Biochemist: The target is a PadR-like family transcriptional regulator from Gimesia: MLPNLTHLQFFVLSVLLDGQKSGREVRDLLATKHGQKKTLAAFYQLMSRLEESGMVKGWYESKHVEGVTIKERRYEILGSGIKAVEVQESFYSNVSSELNFGGAT

The starting antibody Fv, numbered sequentially along each chain, is: VH: EVQLQQSGPELVKPGASVKVSCKASGYTFTKGDLYWVKQNHGESLEWIAYIDPSEGEFFYNQKFQGKATVTLDKSSSTAFMHLNSLTSEDSAVYYCARLRGALDFWGQGTLVTVSA VL: QAVVTQESALTTSPGETVTLTCRSSTGAVTDSDHVNWVQEKPDHLFSGLIGVTNNRMPGVPARFSGSLTGDKAVLTITGAQTEDEAIYFCALRHGTDPVFGGGTKLTVL

Predicted starting complex, target first:
């Protein structure tokens, strides 16, 4: 069954397949790799929706920078998120194959 | 194929230091996180450090704060762990393991023996 | 700190279904614990079987499955084979901090 992922949700989950990431890191990757610059509020609303759906887990981690402790939100993909990416990737691959733009597969 | 190749066994005296390496191949080094893990004599496993190679960030098990220091060299796709002030309690097999959905690929282990 | 508890040893026969369990001292095991199952074969040969409760790693035989049952994580081997004789570790992870169980030695006679 096809999961109902938006393209942006799919990109975020795909980034998180590589491991845990801070929100800053995910947001930066969206901007630099995919040209999707999001306001901070829009980004964390996106992440909140992924958490509510059970596809990612977010938590705060403390880190010590030049004598100051800061809290940074980190994210990790969950099992349902992995399954959703796999199903949607398979769907995209099938559609791309049927379009046959000069031998792309 | 994914492979984590660790440096060879170390026999050292108490008080000495050792540096263990873990060279990754078969995948993009910055697209997989790593753990250093200690396997104690009783075969129990205990994490030491977590490495995010894309940001060059490291997180430590508090138990190993001051004992272990990790570094990485992106150009050689290699992670390092330095253990200082060794005692007999540090004698163990040390592993690097990749985290990608799971702890799926492990290095072959590096035996560290601390002996007077 | 959580203590993760596994059976110390189990014995099964080829073709049998065997279930290994993984418990947490802090409460019920959930998807948020990022349960991992890892196999150790002789000469310190470690490989990952299951990540995030039930996500089977590529190349892992279909006879291995993971689930949550009651308050615990479960690894099921449906139709055990002699090559499955190994030590099986579970790990629960909250954030970056995995806590490993003591391992279950599975003997297949």
């Amino acid at each position: 069954m096809l999961p109902n992922l938006t393209h942006l949700q799919f990109f975020v989950l795909s980034v998180l397949l590589d491991g845990q990431k801070s929100g800053r890191e995910v947001r930066d990757l969206l901007a630099t790799k995919h040209g999707q610059k999001k306001t901070l509020a829009a980004f964390y609303q996106l992440m909140s929706r992924l958490e509510e759906s059970g596809m990612v887990k977010g938590w705060y981690e403390s880190k010590h920078v030049e004598g100051v402790t800061i809290k940074e939100r980190r994210y990790e993909i969950l099992g349902s998120g992995i399954k959703a990416v796999e199903v949607q990737e398979s769907f995209y691959s099938n559609v791309s194959s049927e379009l046959n733009f000069g031998g792309a597969t | 194929e994914v492979q984590l190749q660790q440096s060879g066994p170390e026999l050292v005296k108490p008080g000495a230091s050792v540096k263990v390496s873990c060279k990754a191949s078969g995948y993009t080094f910055t697209k997989g996180d790593l753990y250093w893990v200690k396997q104690n004599h009783g075969e129990s496993l205990e994490w030491i450090a977590y490495i995010d190679p894309s940001e060059g960030e490291f997180f430590y098990n508090q138990k190993f704060q001051g004992k272990a220091t990790v570094t990485l060299d992106k150009s050689s796709s290699t992670a390092f762990m330095h253990l200082n002030s060794l005692t007999s309690e540090d004698s163990a097999v040390y592993y690097c393991a990749r985290l990608r959905g799971a702890l799926d690929f492990w290095g072959q282990g590096t035996l560290v023996t601390v002996s007077a | 700190q959580a203590v993760v508890t596994q059976e110390s040893a189990l014995t099964t026969s080829p073709g049998e279904t065997v279930t290994l369990t993984c418990r947490s001292s802090t409460g019920a095991v959930t998807d948020s614990d990022h349960v991992n199952w890892v196999q150790e074969k002789p000469d310190h040969l470690f490989s990952g079987l299951i990540g995030v409760t039930n996500n089977r790693m590529p190349g892992v035989p279909a006879r291995f499955s993971g689930s949550l049952t009651g308050d615990k994580a479960v690894l099921t081997i449906t139709g055990a084979q002699t090559e499955d004789e190994a030590i099986y570790f579970c790990a629960l992870r909250h954030g970056t901090d995995p806590v490993f169980g003591g391992g279950t030695k599975l003997t297949v006679l």

Structural biologist: All structures and binding effects here are computed, not measured.

Biochemist: What comes of heavy D to E at position 52 with light S to T at position 32?

Structural biologist: Heavy D52 pairs with target R74 near E25, and light S32 makes a backbone hydrogen bond to target K57. Predicted binding is unchanged. E52 switches its salt bridge to target K21, while T32 only grazes the surface. The starting design remains the reference.

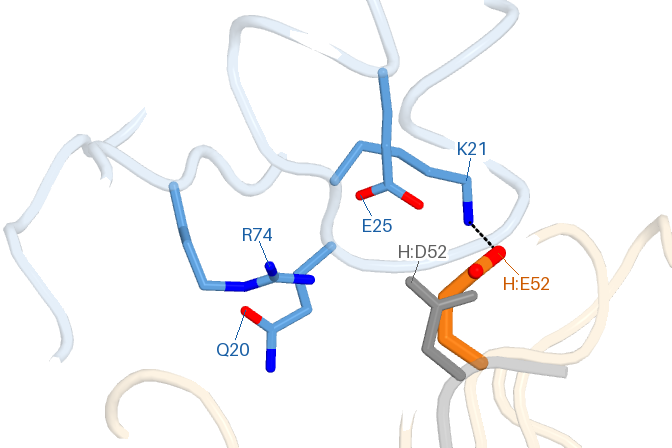
Heavy D to E at position 52 by target Q20, K21, E25 and R74, with old side chains gray, new ones orange and the target blue. Dashes in these pictures mark polar contacts in a single prediction; some don't hold up in repeat predictions, and the text doesn't count them.

Biochemist: And heavy R to K at position 100?

Structural biologist: This CDR-H3 arginine forms a salt bridge with target D18. The design comes out level in the prediction. Lysine keeps the bridge, so either positive side chain seems to serve.

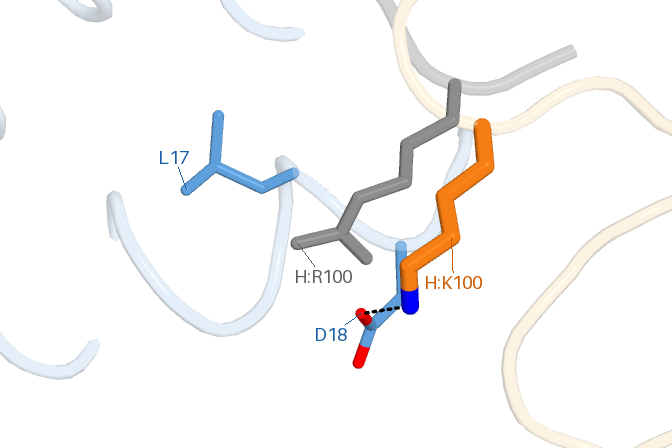
Heavy R to K at position 100, with target L17 and D18.

Biochemist: How about light D to I at position 31 and V to A at position 52?

Structural biologist: D31 brushes target L78, while V52 rests on target L78, G79 and I82. No change in affinity is expected. I31 packs on L78, perhaps offsetting the contact that the smaller alanine gives up.

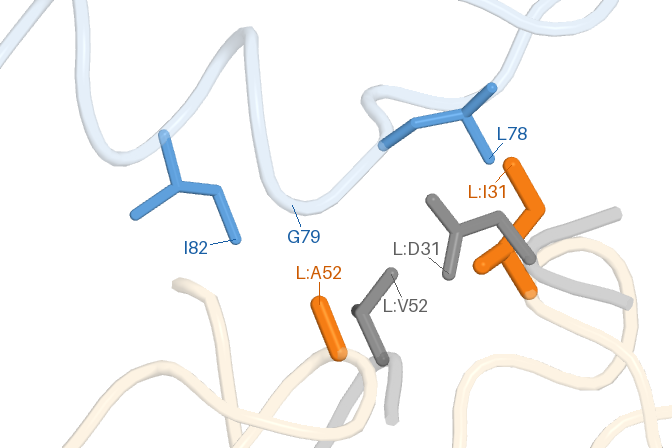
Light D to I at position 31 and V to A at position 52, with target L78, G79 and I82.

Biochemist: What about heavy E to L at position 57 and G to L at position 101?

Structural biologist: E57 forms salt bridges with target R24, K63 and R74, close to acidic E72. G101 scarcely reaches target L17 and I82. This design is predicted to bind far better and becomes the reference. L57 makes little contact, but L101 packs on both hydrophobic helix residues. Covering them plausibly drives the gain, though neither mutation is tested alone.

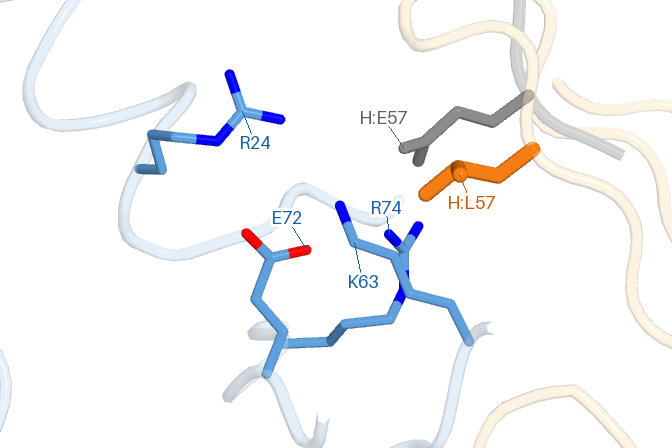
Heavy E to L at position 57, with target R24, K63, E72 and R74.

Biochemist: Next, heavy R to E at position 100 with light N to H at position 55?

Structural biologist: Heavy R100 pairs with target D18, and light N55 lies against target I82. The design falls far behind in the prediction, with no reliable binding mode. Glutamate facing D18 could be repelled, but the histidine may contribute too.

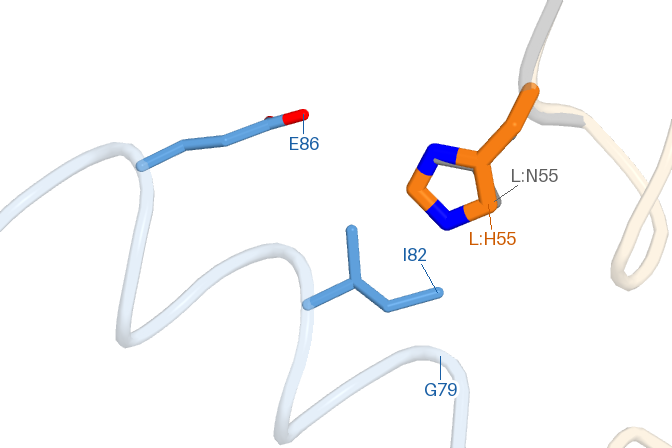
Light N to H at position 55, overlaid on the reference pose, with target G79, I82 and E86.

Biochemist: And light D to T at position 31 with T to Y at position 96?

Structural biologist: D31 now hydrogen-bonds to the backbone of target G79, and T96 skims target Q20 and E61. The pair is predicted to weaken binding greatly, leaving the antibody's placement uncertain. Tyrosine may be too bulky, or the lost hydrogen bond may matter.

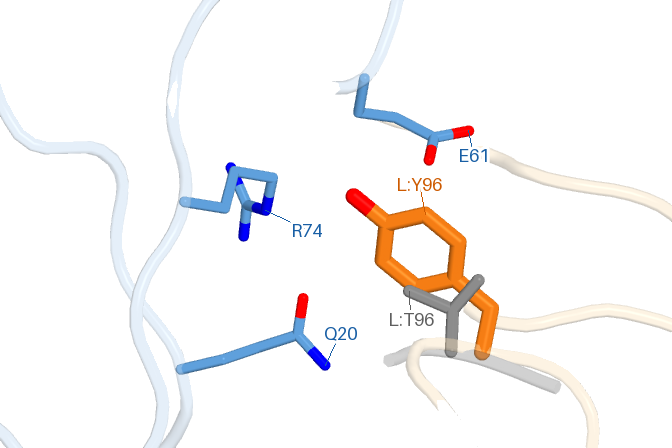
Light T to Y at position 96, with target Q20, E61 and R74.

Biochemist: What does heavy Y to L at position 50 do?

Structural biologist: Y50 hydrogen-bonds to Q20 in a target loop. Predicted affinity holds steady. Leucine hardly reaches Q20, so that bond appears dispensable here.

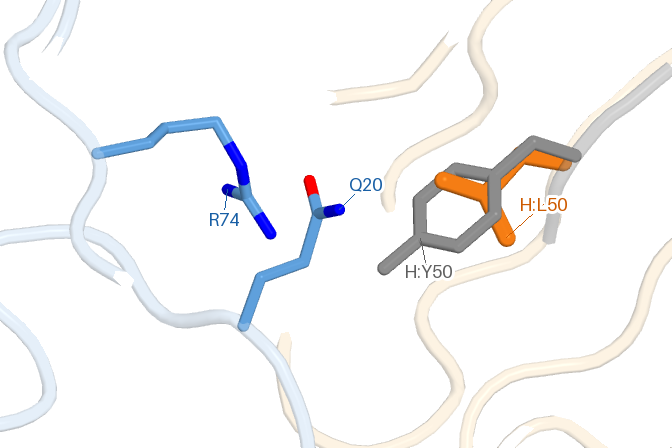
Heavy Y to L at position 50, with target Q20 and R74.

Biochemist: And heavy K to Y at position 31?

Structural biologist: K31, in CDR-H1, packs on target D18. The mutant is a poorer predicted binder. Tyrosine only brushes target D18 and K33, and hydrogen bonds elsewhere, to target S22 and K57, disappear. The ring may unsettle the fit.

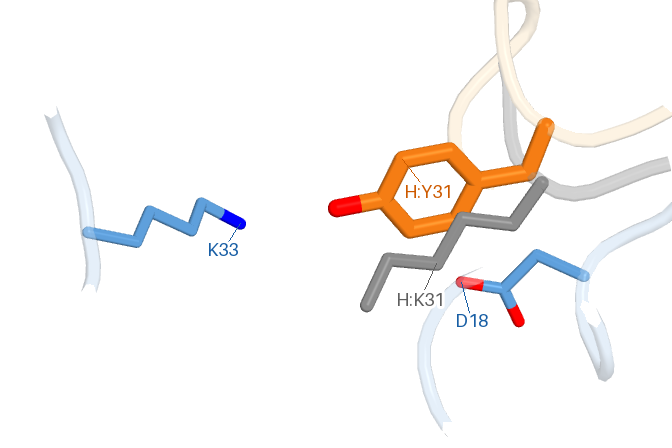
Heavy K to Y at position 31, with target D18 and K33.

Biochemist: Suppose it is heavy K to N at position 31, with light R to K at position 93?

Structural biologist: Heavy K31 leans on target D18, and light R93 pairs with target E76. The prediction is a tie. N31 makes no lasting contact, while K93 keeps the salt bridge and adds hydrogen bonds to target Q20 and K57. Either those compensate, or the heavy lysine matters little.

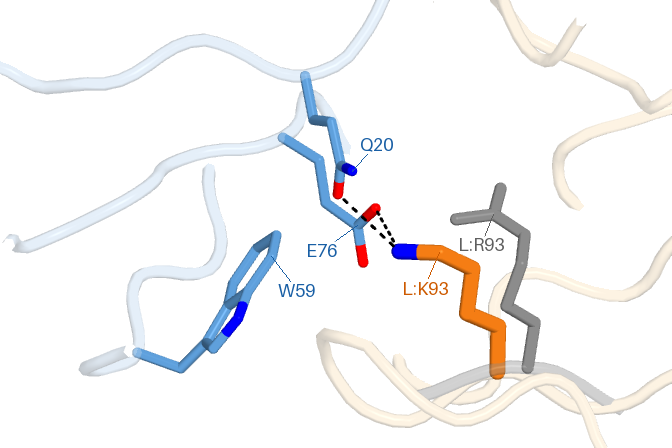
Light R to K at position 93, with target Q20, W59 and E76.

Biochemist: What of heavy L to Q at position 57 and light V to F at position 52?

Structural biologist: Heavy L57 grazes target K63 and R74, while light V52 sits on target L78 and I82. These mutations are expected to reduce affinity sharply, and no dependable pose emerges. Phenylalanine might overfill the valine's space, though glutamine cannot be ruled out.

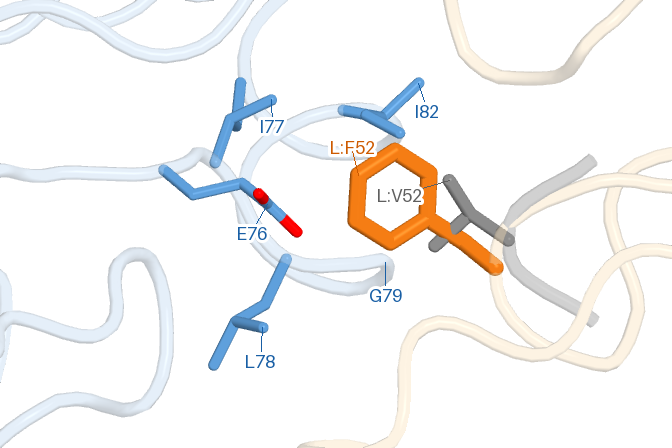
Light V to F at position 52, with target E76, I77, L78, G79 and I82.

Biochemist: How does heavy G to H at position 32 fare?

Structural biologist: G32 has only slight contact with target D18. The design comes out ahead in the prediction and is the new reference. Histidine packs on D18 and hydrogen-bonds to its backbone, apparently using space that glycine leaves empty.

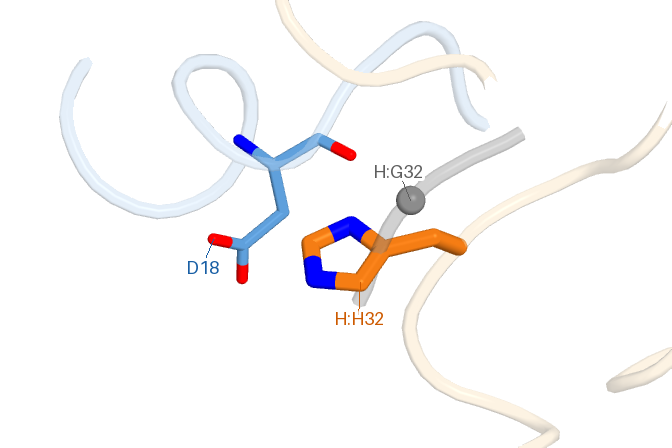
Heavy G to H at position 32, with target D18.

Biochemist: Then heavy L to V at position 101 with light H to N at position 34?

Structural biologist: Heavy L101 covers target L17 and I82. Light H34 packs on target E76 and hydrogen-bonds to it and to the I77 backbone. The design is predicted to bind much worse. V101 still touches both partners, but N34 keeps only the E76 hydrogen bond. Losing the ring's grip on this strand may be costly, as may shortening the leucine.

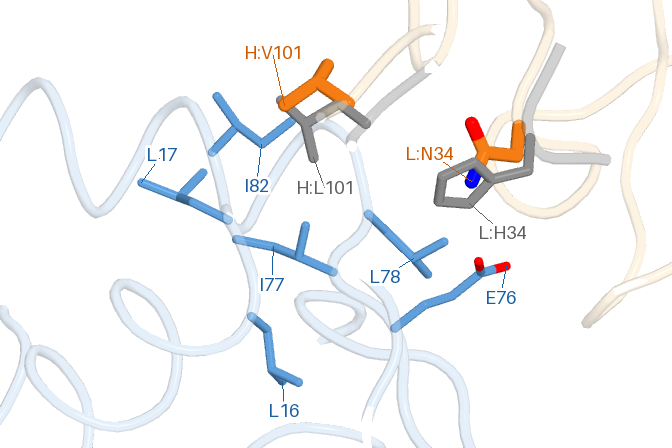
Heavy L to V at position 101 and light H to N at position 34, with target L17, E76, I77 and I82.

Biochemist: And light H to G at position 34 with T to S at position 96?

Structural biologist: H34 holds target E76 and I77, while T96 now packs on and hydrogen-bonds to target E61. This is a poorer predicted binder. G34 loses steady contact and S96 turns to target Q20. The missing histidine is again a suspect.

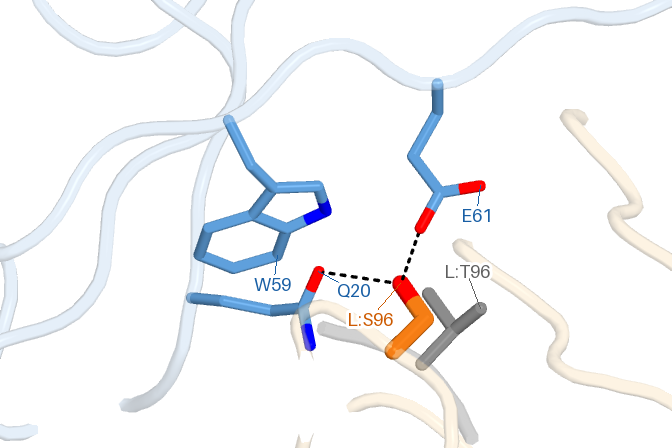
Light T to S at position 96, with target Q20, W59 and E61.

Biochemist: What if light T to S at position 96 accompanies light H to S at position 94?

Structural biologist: T96 engages target E61, and H94 hydrogen-bonds to target K57. Expected affinity stays about the same. S94 lets go, while S96 bonds to target Q20 and E61. Serine seems acceptable at 96, which further implicates light H34 in the previous result.

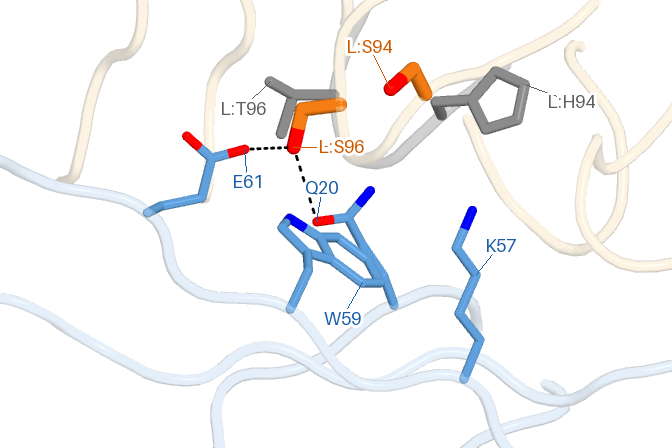
Light H to S at position 94 and T to S at position 96, with target Q20, K57, W59 and E61.

Biochemist: How about heavy D to V at position 33 and L to D at position 57?

Structural biologist: D33 pairs with target R74, and L57 packs on target K63. The combination is expected to enhance affinity and becomes the reference. V33 packs on target Q20, D57 adds a salt bridge to K63 despite nearby E72, and heavy Y50 picks up target E61. Better packing and charge pairing could both contribute.

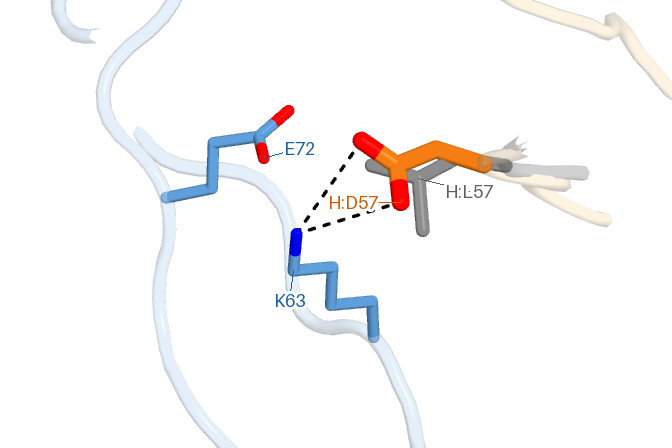
Heavy L to D at position 57, with target K63 and E72.

Biochemist: And light G to N at position 95 with T to S at position 96?

Structural biologist: G95 makes a backbone hydrogen bond to target K57, and T96 lies on target W59 and E61. The design is predicted to bind about as well. Both new residues pack on W59, and S96 hydrogen-bonds to it and to Q20, possibly balancing the lost contacts.

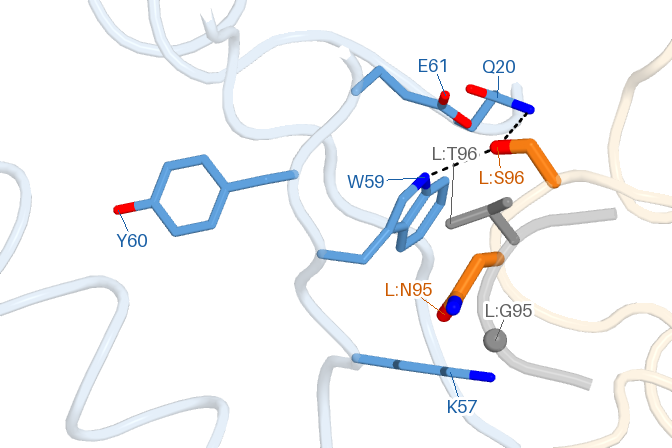
Light G to N at position 95 and T to S at position 96, with target Q20, K57, W59 and E61.

Biochemist: What happens with heavy F to H at position 59 and light R to N at position 93?

Structural biologist: Heavy F59 spans target E61, S62, K63 and R74, and light R93 pairs with target E76. The pair is predicted to weaken binding. H59 contacts only E61, while N93 hydrogen-bonds to E76 and K57 without a salt bridge. Reduced packing, lost charge or both could explain it.

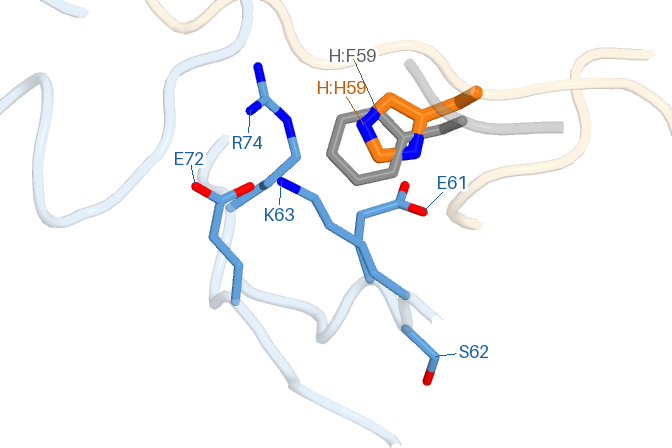
Heavy F to H at position 59, with target E61, S62, K63, E72 and R74.

Biochemist: Which design is best overall?

Structural biologist: The one with heavy H32, V33, D57 and L101 and the original light chain. It has a confidently modelled interface and is predicted to bind far better than the start: VH: EVQLQQSGPELVKPGASVKVSCKASGYTFTKHVLYWVKQNHGESLEWIAYIDPSEGDFFYNQKFQGKATVTLDKSSSTAFMHLNSLTSEDSAVYYCARLRLALDFWGQGTLVTVSA VL: QAVVTQESALTTSPGETVTLTCRSSTGAVTDSDHVNWVQEKPDHLFSGLIGVTNNRMPGVPARFSGSLTGDKAVLTITGAQTEDEAIYFCALRHGTDPVFGGGTKLTVL

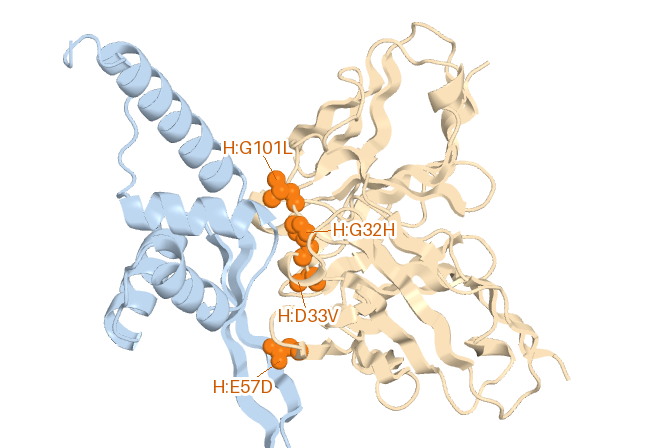
The final complex, with the target pale blue, the antibody pale orange and the mutated side chains as orange spheres.

Biochemist: So what does this target want from a binder?

Structural biologist: Along its helices, the predictions favor leucine at heavy 101 against target L17 and I82, with a compact hydrophobic residue at light 52 beside it. Target D18 suits histidine at heavy 32 and a positive side chain at heavy 100.

Along its strands, they favor histidine at light 34 and a positive residue at light 93 for target E76, and phenylalanine at heavy 59 across E61 to K63. Aspartate at heavy 57 for target K63 works together with valine at heavy 33 for Q20.

They argue against tyrosine at heavy 31. Less certainly, because these mutations come in pairs, they disfavor an acid at heavy 100, large rings at light 52 or 96, and smaller replacements for light H34.